Interviewer: The target is a DNA-binding protein, possibly a single domain of it, with this sequence: MAITMELYELKNICKEMAALGAATIIQTNTPSNDLVSQREAYRLYQEMRVRRWVEQGLITPQRNGSAPNSKRFYSRAELQQLNNAETLKTIINR

The starting minibinder is: SSEEKRENLKELKDKQKEKLEEWKEKYGLSPKQVEAIKLMMKDNFLLIKEIIGVDDDEIVEEYEEDIMN

Backbone model:
Amino acid sequence: MAITMELYELKNICKEMAALGAATIIQTNTPSNDLVSQREAYRLYQEMRVRRWVEQGLITPQRNGSAPNSKRFYSRAELQQLNNAETLKTIINR
Amino acid sequence: SSEEKRENLKELKDKQKEKLEEWKEKYGLSPKQVEAIKLMMKDNFLLIKEIIGVDDDEIVEEYEEDIMN
């Protein structure tokens, strides 16, 4: 007996959870603490995965300047959401 | 202030708990699915705690009592 969750149900749960976290970060005036450098994001979640998420439009890096080579940063909470969604999909669908 | 951040974190916990009950009814979640979602919720809660800078662990014990049990 395998109980699978529909993809849209998982997607909605992850979206709502991220929204709750984002509201809390905003209310506490700590959005800069939510950022990691691209190098750190690659170390934490593997470069190939992070680049794939960017290509798919699932996460967008932030730049700390207007120059074309300015450093890129990612939301820690968004990275965690994407990693957890992949892990949850594996657990639920096996 | 530190107290305001802690209160906001308690509010996050309460909202997550409310949403979990809503998701359980709306999607008819199995016990296995609920347990997986609770682990994901806890990971998110702990990351937000770190981001906003709450460093006492009393709120984590409250989370365990309210959500994980």

Designer: Every structure and binding outcome here is a prediction, with no affinity measurement behind it.

Interviewer: Would the binder substitutions Y27F, D43W and L47F leave it binding any differently from the start?

Designer: Yes, more weakly, by prediction. F27 and F47 retain their target neighbours, but W43 trades a backbone hydrogen bond to target Q80 for contact with N84 and T87. Binder E50 also loses its salt bridge to target R76. Those polar losses may outweigh the added bulk, so the start remains the incumbent.

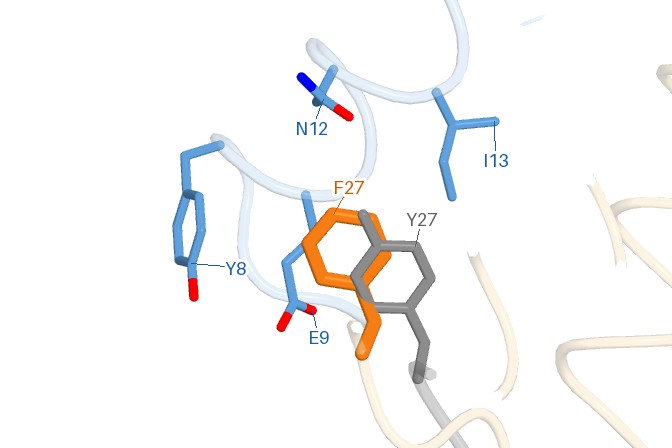
Y27F beside target E9, N12 and I13, with the old side chain gray, the new one orange and target residues blue. Each close-up shows one of several predicted models, with close polar atoms joined by dashes; some don't hold up in repeat predictions, and the text doesn't count them.

Interviewer: Would E11P with M41I count as affinity-maturing?

Designer: No, predicted affinity stays about flat, and neither is kept. Binder E11 only grazes target Q27, so proline has little contact to lose, although it usually strains helices. I41 rests against target M17 as methionine does, suggesting that either hydrophobic side chain serves.

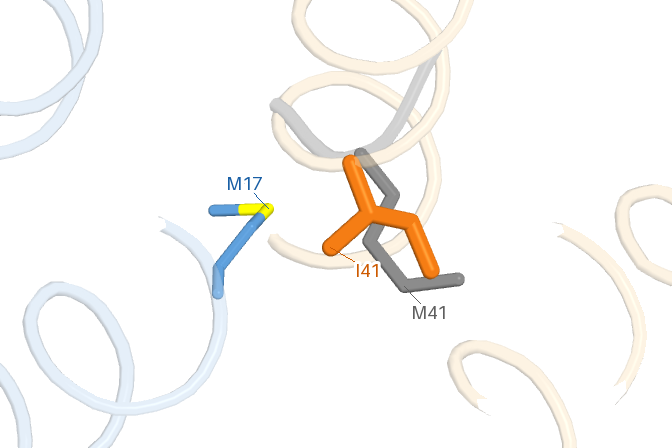
M41I beside target M17.

Interviewer: Do I48V, I52L and Y63F favour binding or disfavour it?

Designer: They disfavour it in the model. In the binder's second helix, V48 still meets target G21, T24 and I25, and L52 still meets T28, while position 63 stays off the interface. Binder I37 loses target I13. The smaller valine may fit less snugly, but the contacts give no clear explanation.

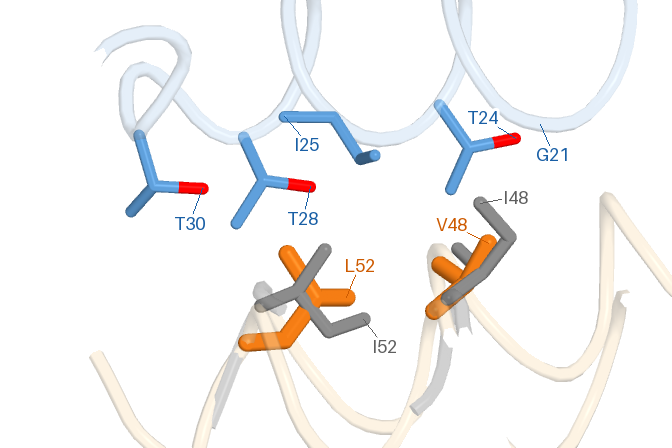
I48V and I52L with target G21, T24, I25 and T28.

Interviewer: W23F with N44D would impair recognition of the target. True?

Designer: Not true; predicted recognition improves, and this becomes the incumbent. F23, in the first helix, covers target I13, E16 and M17 with a smaller ring than tryptophan. Position 44 goes from touching target M17 to hydrogen bonding with Q80 and N84, whose amides suit a carboxylate. Either substitution could be responsible.

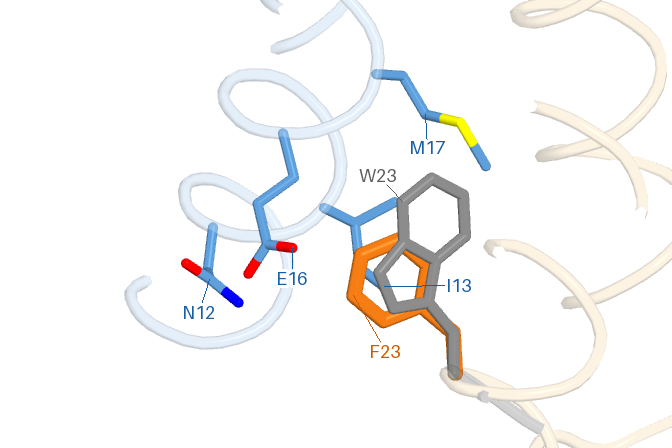
W23F among target I13, E16 and M17.

Interviewer: Would L12I, L29F and I51D change how the incumbent binds?

Designer: Yes, predicted binding is far weaker, with no reliable placement on the target. In the incumbent, L12 touches target L20, loop residue L29 touches M5, and I51 lies against I25, N33 and D34. Putting a negative charge between hydrophobic I25 and acidic D34 is a plausible cause.

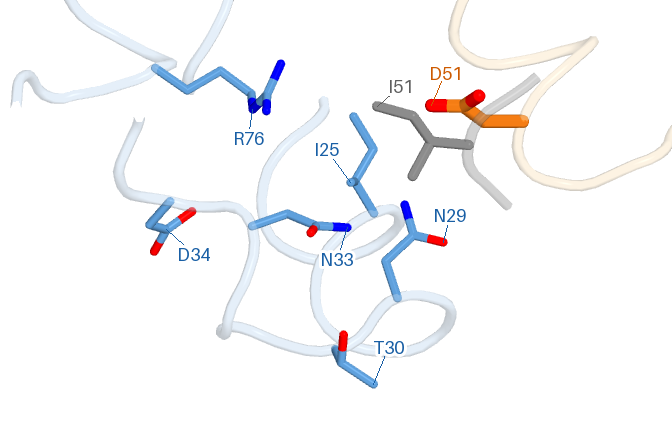
I51D near target I25, N33 and D34.

Interviewer: Would K5S, L12Y and L39M mature affinity?

Designer: Yes, they are predicted to, and all are carried forward. Leucine at 12 reaches only target L20, whereas tyrosine extends across G21 and T24, plausibly because glycine leaves room for a ring. Binder N8 and E11 also gain hydrogen bonds to target Q27. Positions 5 and 39 make little or no contact, so Y12 is the likeliest contributor.

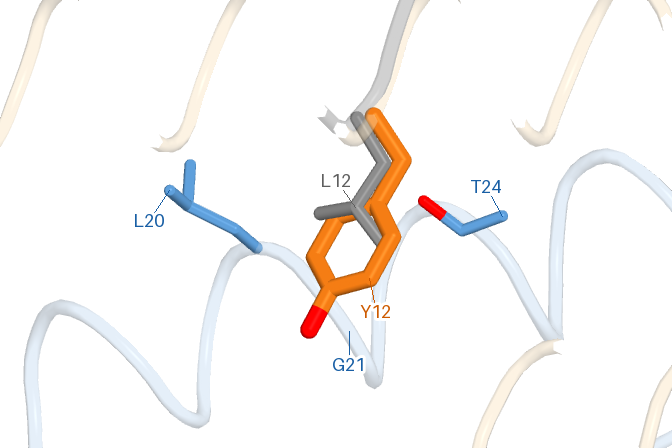
L12Y against target L20, G21 and T24.

Interviewer: Is binding favoured or disfavoured by E4K, K32E and A36V?

Designer: Strongly disfavoured, the prediction says. Position 4 stays clear of the target, and E32 newly brushes its M1 and I3. Binder A36 sits lightly against target L88, I91 and I92, while valine presses on L88. A branched side chain may crowd that spot.

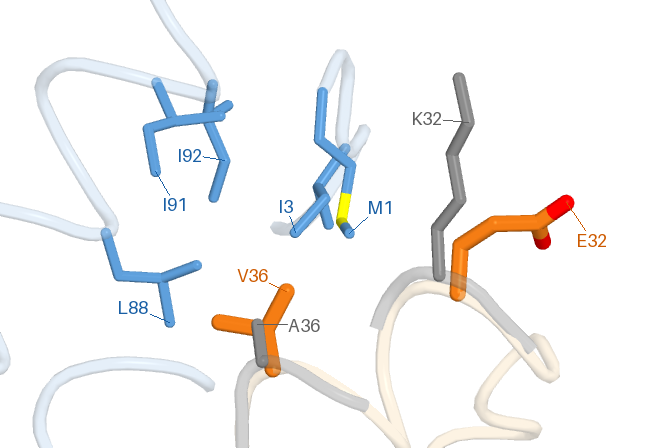
A36V and K32E with target M1, I3, L88, I91 and I92.

Interviewer: E4K and K32E, now with Q33I, would impair recognition. True?

Designer: Not true; modelled recognition improves, giving a new incumbent. Binder Q33 hydrogen bonds to the backbone of target I3 and touches I92. Isoleucine instead nestles against the hydrophobic loop residues I3 and M5, and binder E32 also leans on I3. Since E4K and K32E appear in both steps, the contrast points to A36V hurting, Q33I helping, or both.

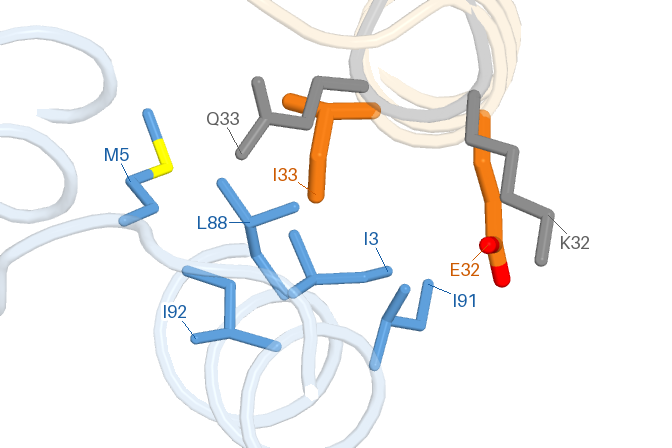
Q33I and K32E near target I3 and M5.

Interviewer: Would Q16H, I33T and E50V make any difference to binding?

Designer: Yes, it is predicted to be much weaker. Position 16 remains marginal, but T33 leaves target I3 and M5 for I92, and V50 cannot form the salt bridge to target R76. Losing hydrophobic contact and a charge pair together probably accounts for the fall.

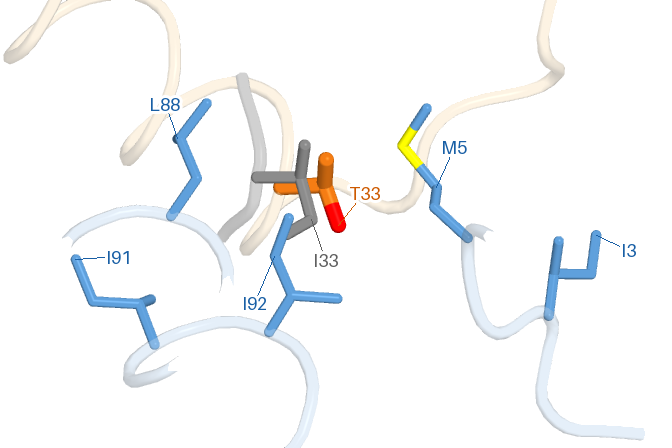
I33T with target I3, M5 and I92.

Interviewer: Are S5N, Q16A and K19E affinity-maturing?

Designer: No, computed affinity erodes sharply, and no dependable binding arrangement emerges. Binder S5 and Q16 only skim the target, but K19 forms a salt bridge with target E16 and touches M17. Glutamate would turn that attraction into repulsion, with binder E22 already close by, making it the main suspect.

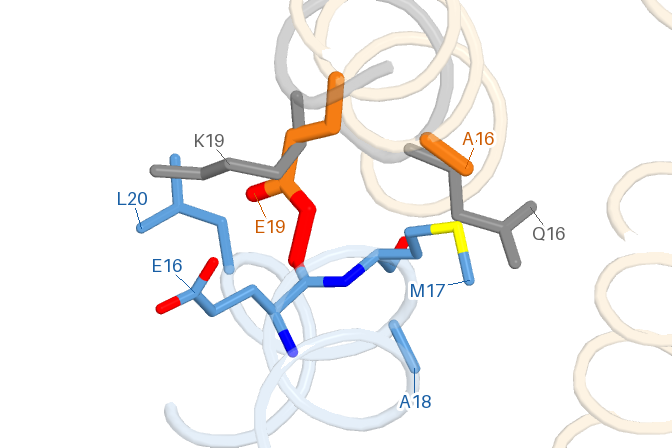
K19E and Q16A near target E16, M17 and L20.

Interviewer: Do N8L, F23L and D43R favour binding or disfavour it?

Designer: They are predicted to disfavour it heavily. L8 cannot make asparagine's hydrogen bonds to target Q27 and T28. L23 keeps target I13 and M17 but loses E16, and R43 bonds to N84 in place of Q80. Binder I33 also slips off the target's loop, so the damage may be shared.

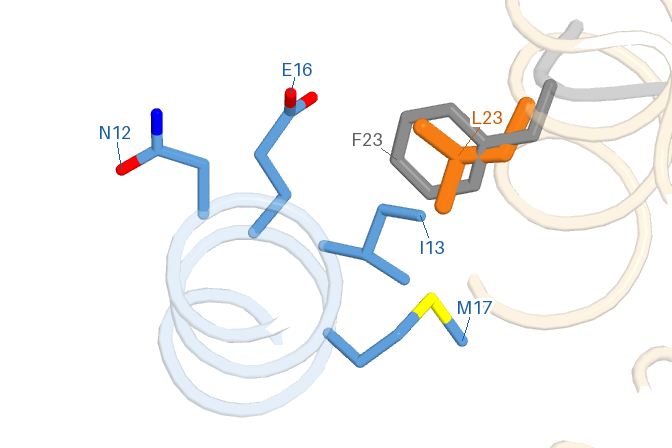
F23L beside target I13, E16 and M17.

Interviewer: Q16I, D44N and I52Q would impair recognition. True?

Designer: True, and severely in the model. Position 16 stays peripheral, N44 keeps the hydrogen bonds to target Q80 and N84, and Q52 even adds one to T28. Elsewhere, binder N8 loses its bond to T28, and K19 and I33 lose target M17 and M5 respectively. The local contacts alone don't explain so large a drop.

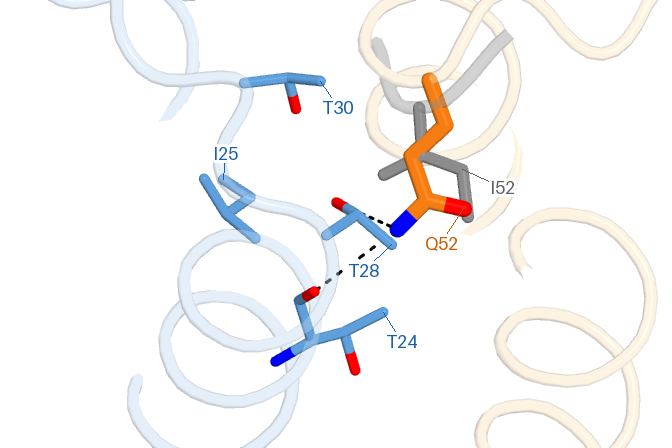
I52Q near target T24, I25 and T28.

Interviewer: Would Y12L with K19R bind any differently from the incumbent?

Designer: Yes, far more weakly, as modelled. R19 preserves the salt bridge to target E16 and additionally reaches L20. Leucine at 12 gives up target G21 and T24, and binder N8 loses Q27. That reverses gains seen when tyrosine arrived, implicating the missing ring without clearing arginine.

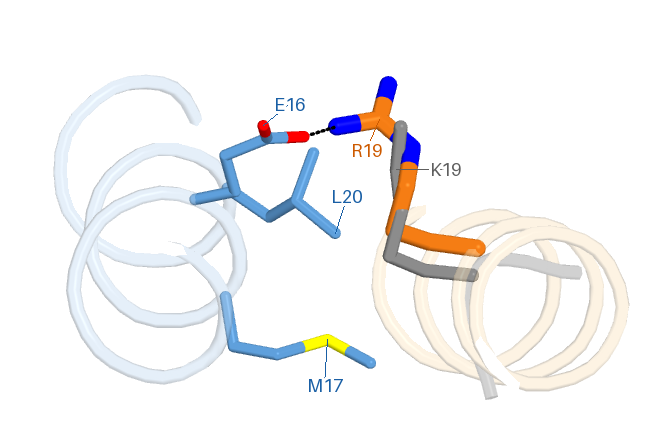
K19R with target E16, M17 and L20.

Interviewer: Would Y12W, M41I and I48N be an affinity-maturing combination?

Designer: No, predicted affinity erodes badly, and the model cannot place the binder with confidence. M41I was tolerated earlier. Binder Y12 and I48 both meet target G21 and T24, so tryptophan may be too large there, or asparagine too polar beside target I25.

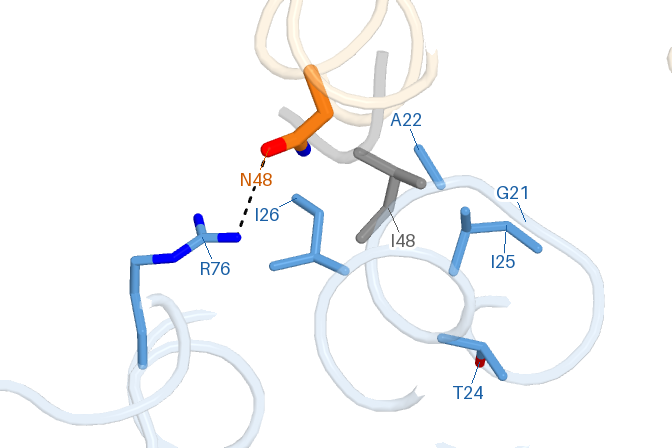
I48N facing target G21, T24 and I25.

Interviewer: Which way do E11N, Y12L and E50K move binding?

Designer: Strongly against it, by prediction. N11 drops the hydrogen bond to target Q27, and L12 again touches only target L20. K50 replaces the salt bridge to target R76 with a nearby positive charge that should repel it. Each could contribute.

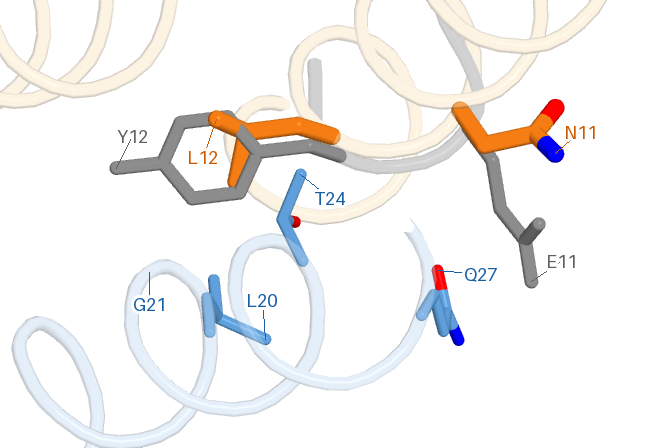
Y12L and E11N with target L20, G21, T24 and Q27.

Interviewer: L20I with I48W would impair recognition. True?

Designer: True; predicted recognition suffers greatly. Binder I20 makes firmer contact with target M17, but W48 abandons G21, T24 and I25 for A22, P31 and A77. The binder shifts, and its N8 loses target Q27 and T28. Tryptophan seems too bulky for isoleucine's place.

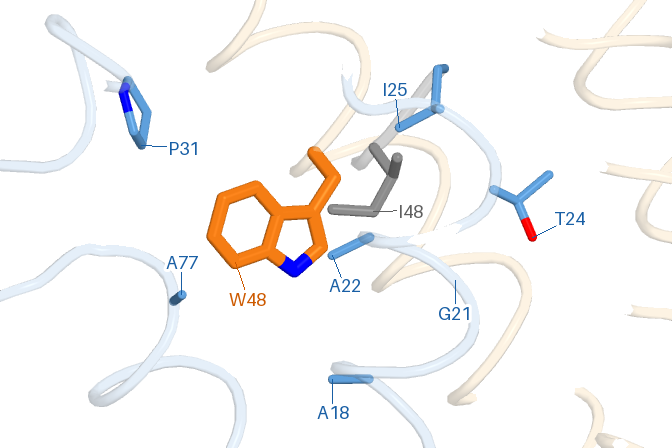
I48W among target G21, A22, I25, P31 and A77.

Interviewer: Would Y27I, M40A and L47I alter binding?

Designer: Yes, it is expected to weaken greatly. I27 keeps target I13 but loses E9 and the hydrogen bond to N12. A40 touches target M17 but no longer reaches L88, and I47 moves from R76 and Q80 to target L44 and Y45. Shorter or differently branched side chains probably fit these surfaces less well.

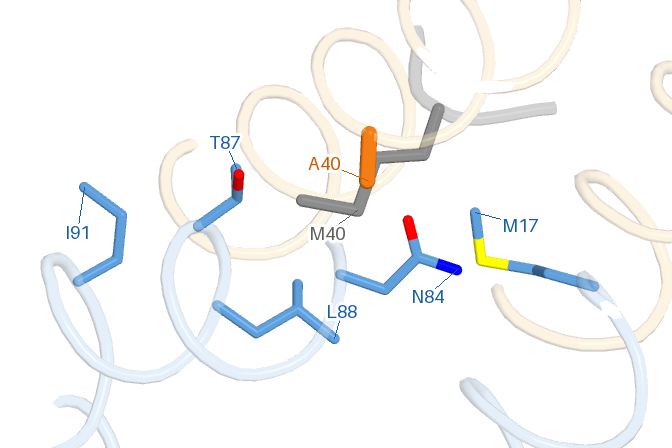
M40A with target M17, N84, T87 and L88.

Interviewer: Would Q16W, M41W and I48T mature affinity?

Designer: No, modelled affinity falls steeply. W16 settles against target M17 and L20, which glutamine only brushes, but W41 loses M17. T48 retains only target T24, letting go of G21 and I25. Threonine may be too small and polar, consistent with the other replacements at 48, though none is tested alone.

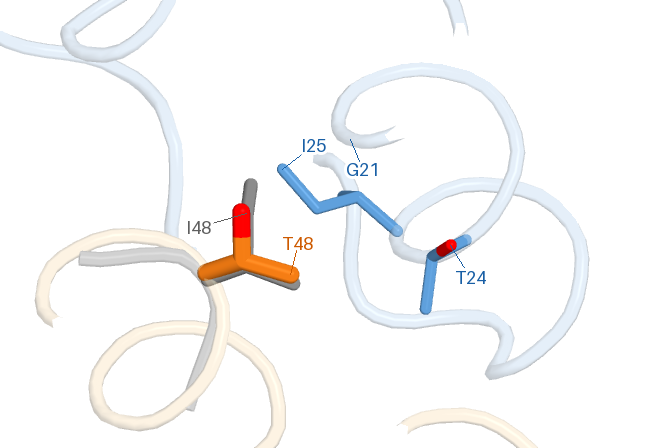
I48T beside target G21, T24 and I25.

Interviewer: Which design is best overall?

Designer: The incumbent carrying E4K, K5S, L12Y, W23F, K32E, Q33I, L39M and N44D. It is predicted to bind far better than the start, with a confidently modelled interface.

Its sequence is: SSEKSRENLKEYKDKQKEKLEEFKEKYGLSPEIVEAIKMMMKDDFLLIKEIIGVDDDEIVEEYEEDIMN

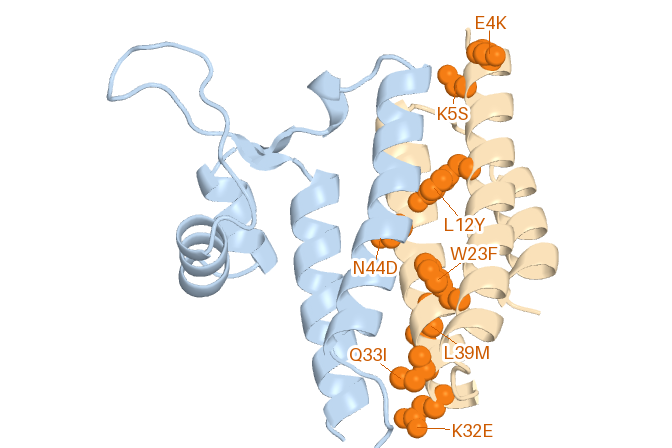
The final complex, with the target pale blue, the binder pale orange and side chains that differ from the start as orange spheres.

Interviewer: What does this target want from a binder?

Designer: The predictions favour close hydrophobic contact along the target helix that includes I13 and I25. On the binder, that means tyrosine at 12 and isoleucine at 48 around target G21 and T24, phenylalanine at 23 over I13 and M17, and tyrosine at 27 by E9 and N12. Isoleucines at 51 and 52 cover target I25 and T28, while methionine or isoleucine at 41 meets M17. Further out, binder I33 suits the target's I3 and M5 loop, M40 reaches L88, and L47 lies against R76 and Q80.

They also favour matched polar partners: binder K19 with target E16, E50 with R76, D44 with Q80 and N84, and N8 with Q27 and T28.

They argue against reversing the charges at 19 or 50, shrinking 12, enlarging 36, putting polar residues at 33, 51 or 52, and making 48 smaller, bulkier or more polar. Because the substitutions come in groups, each of these preferences remains an inference.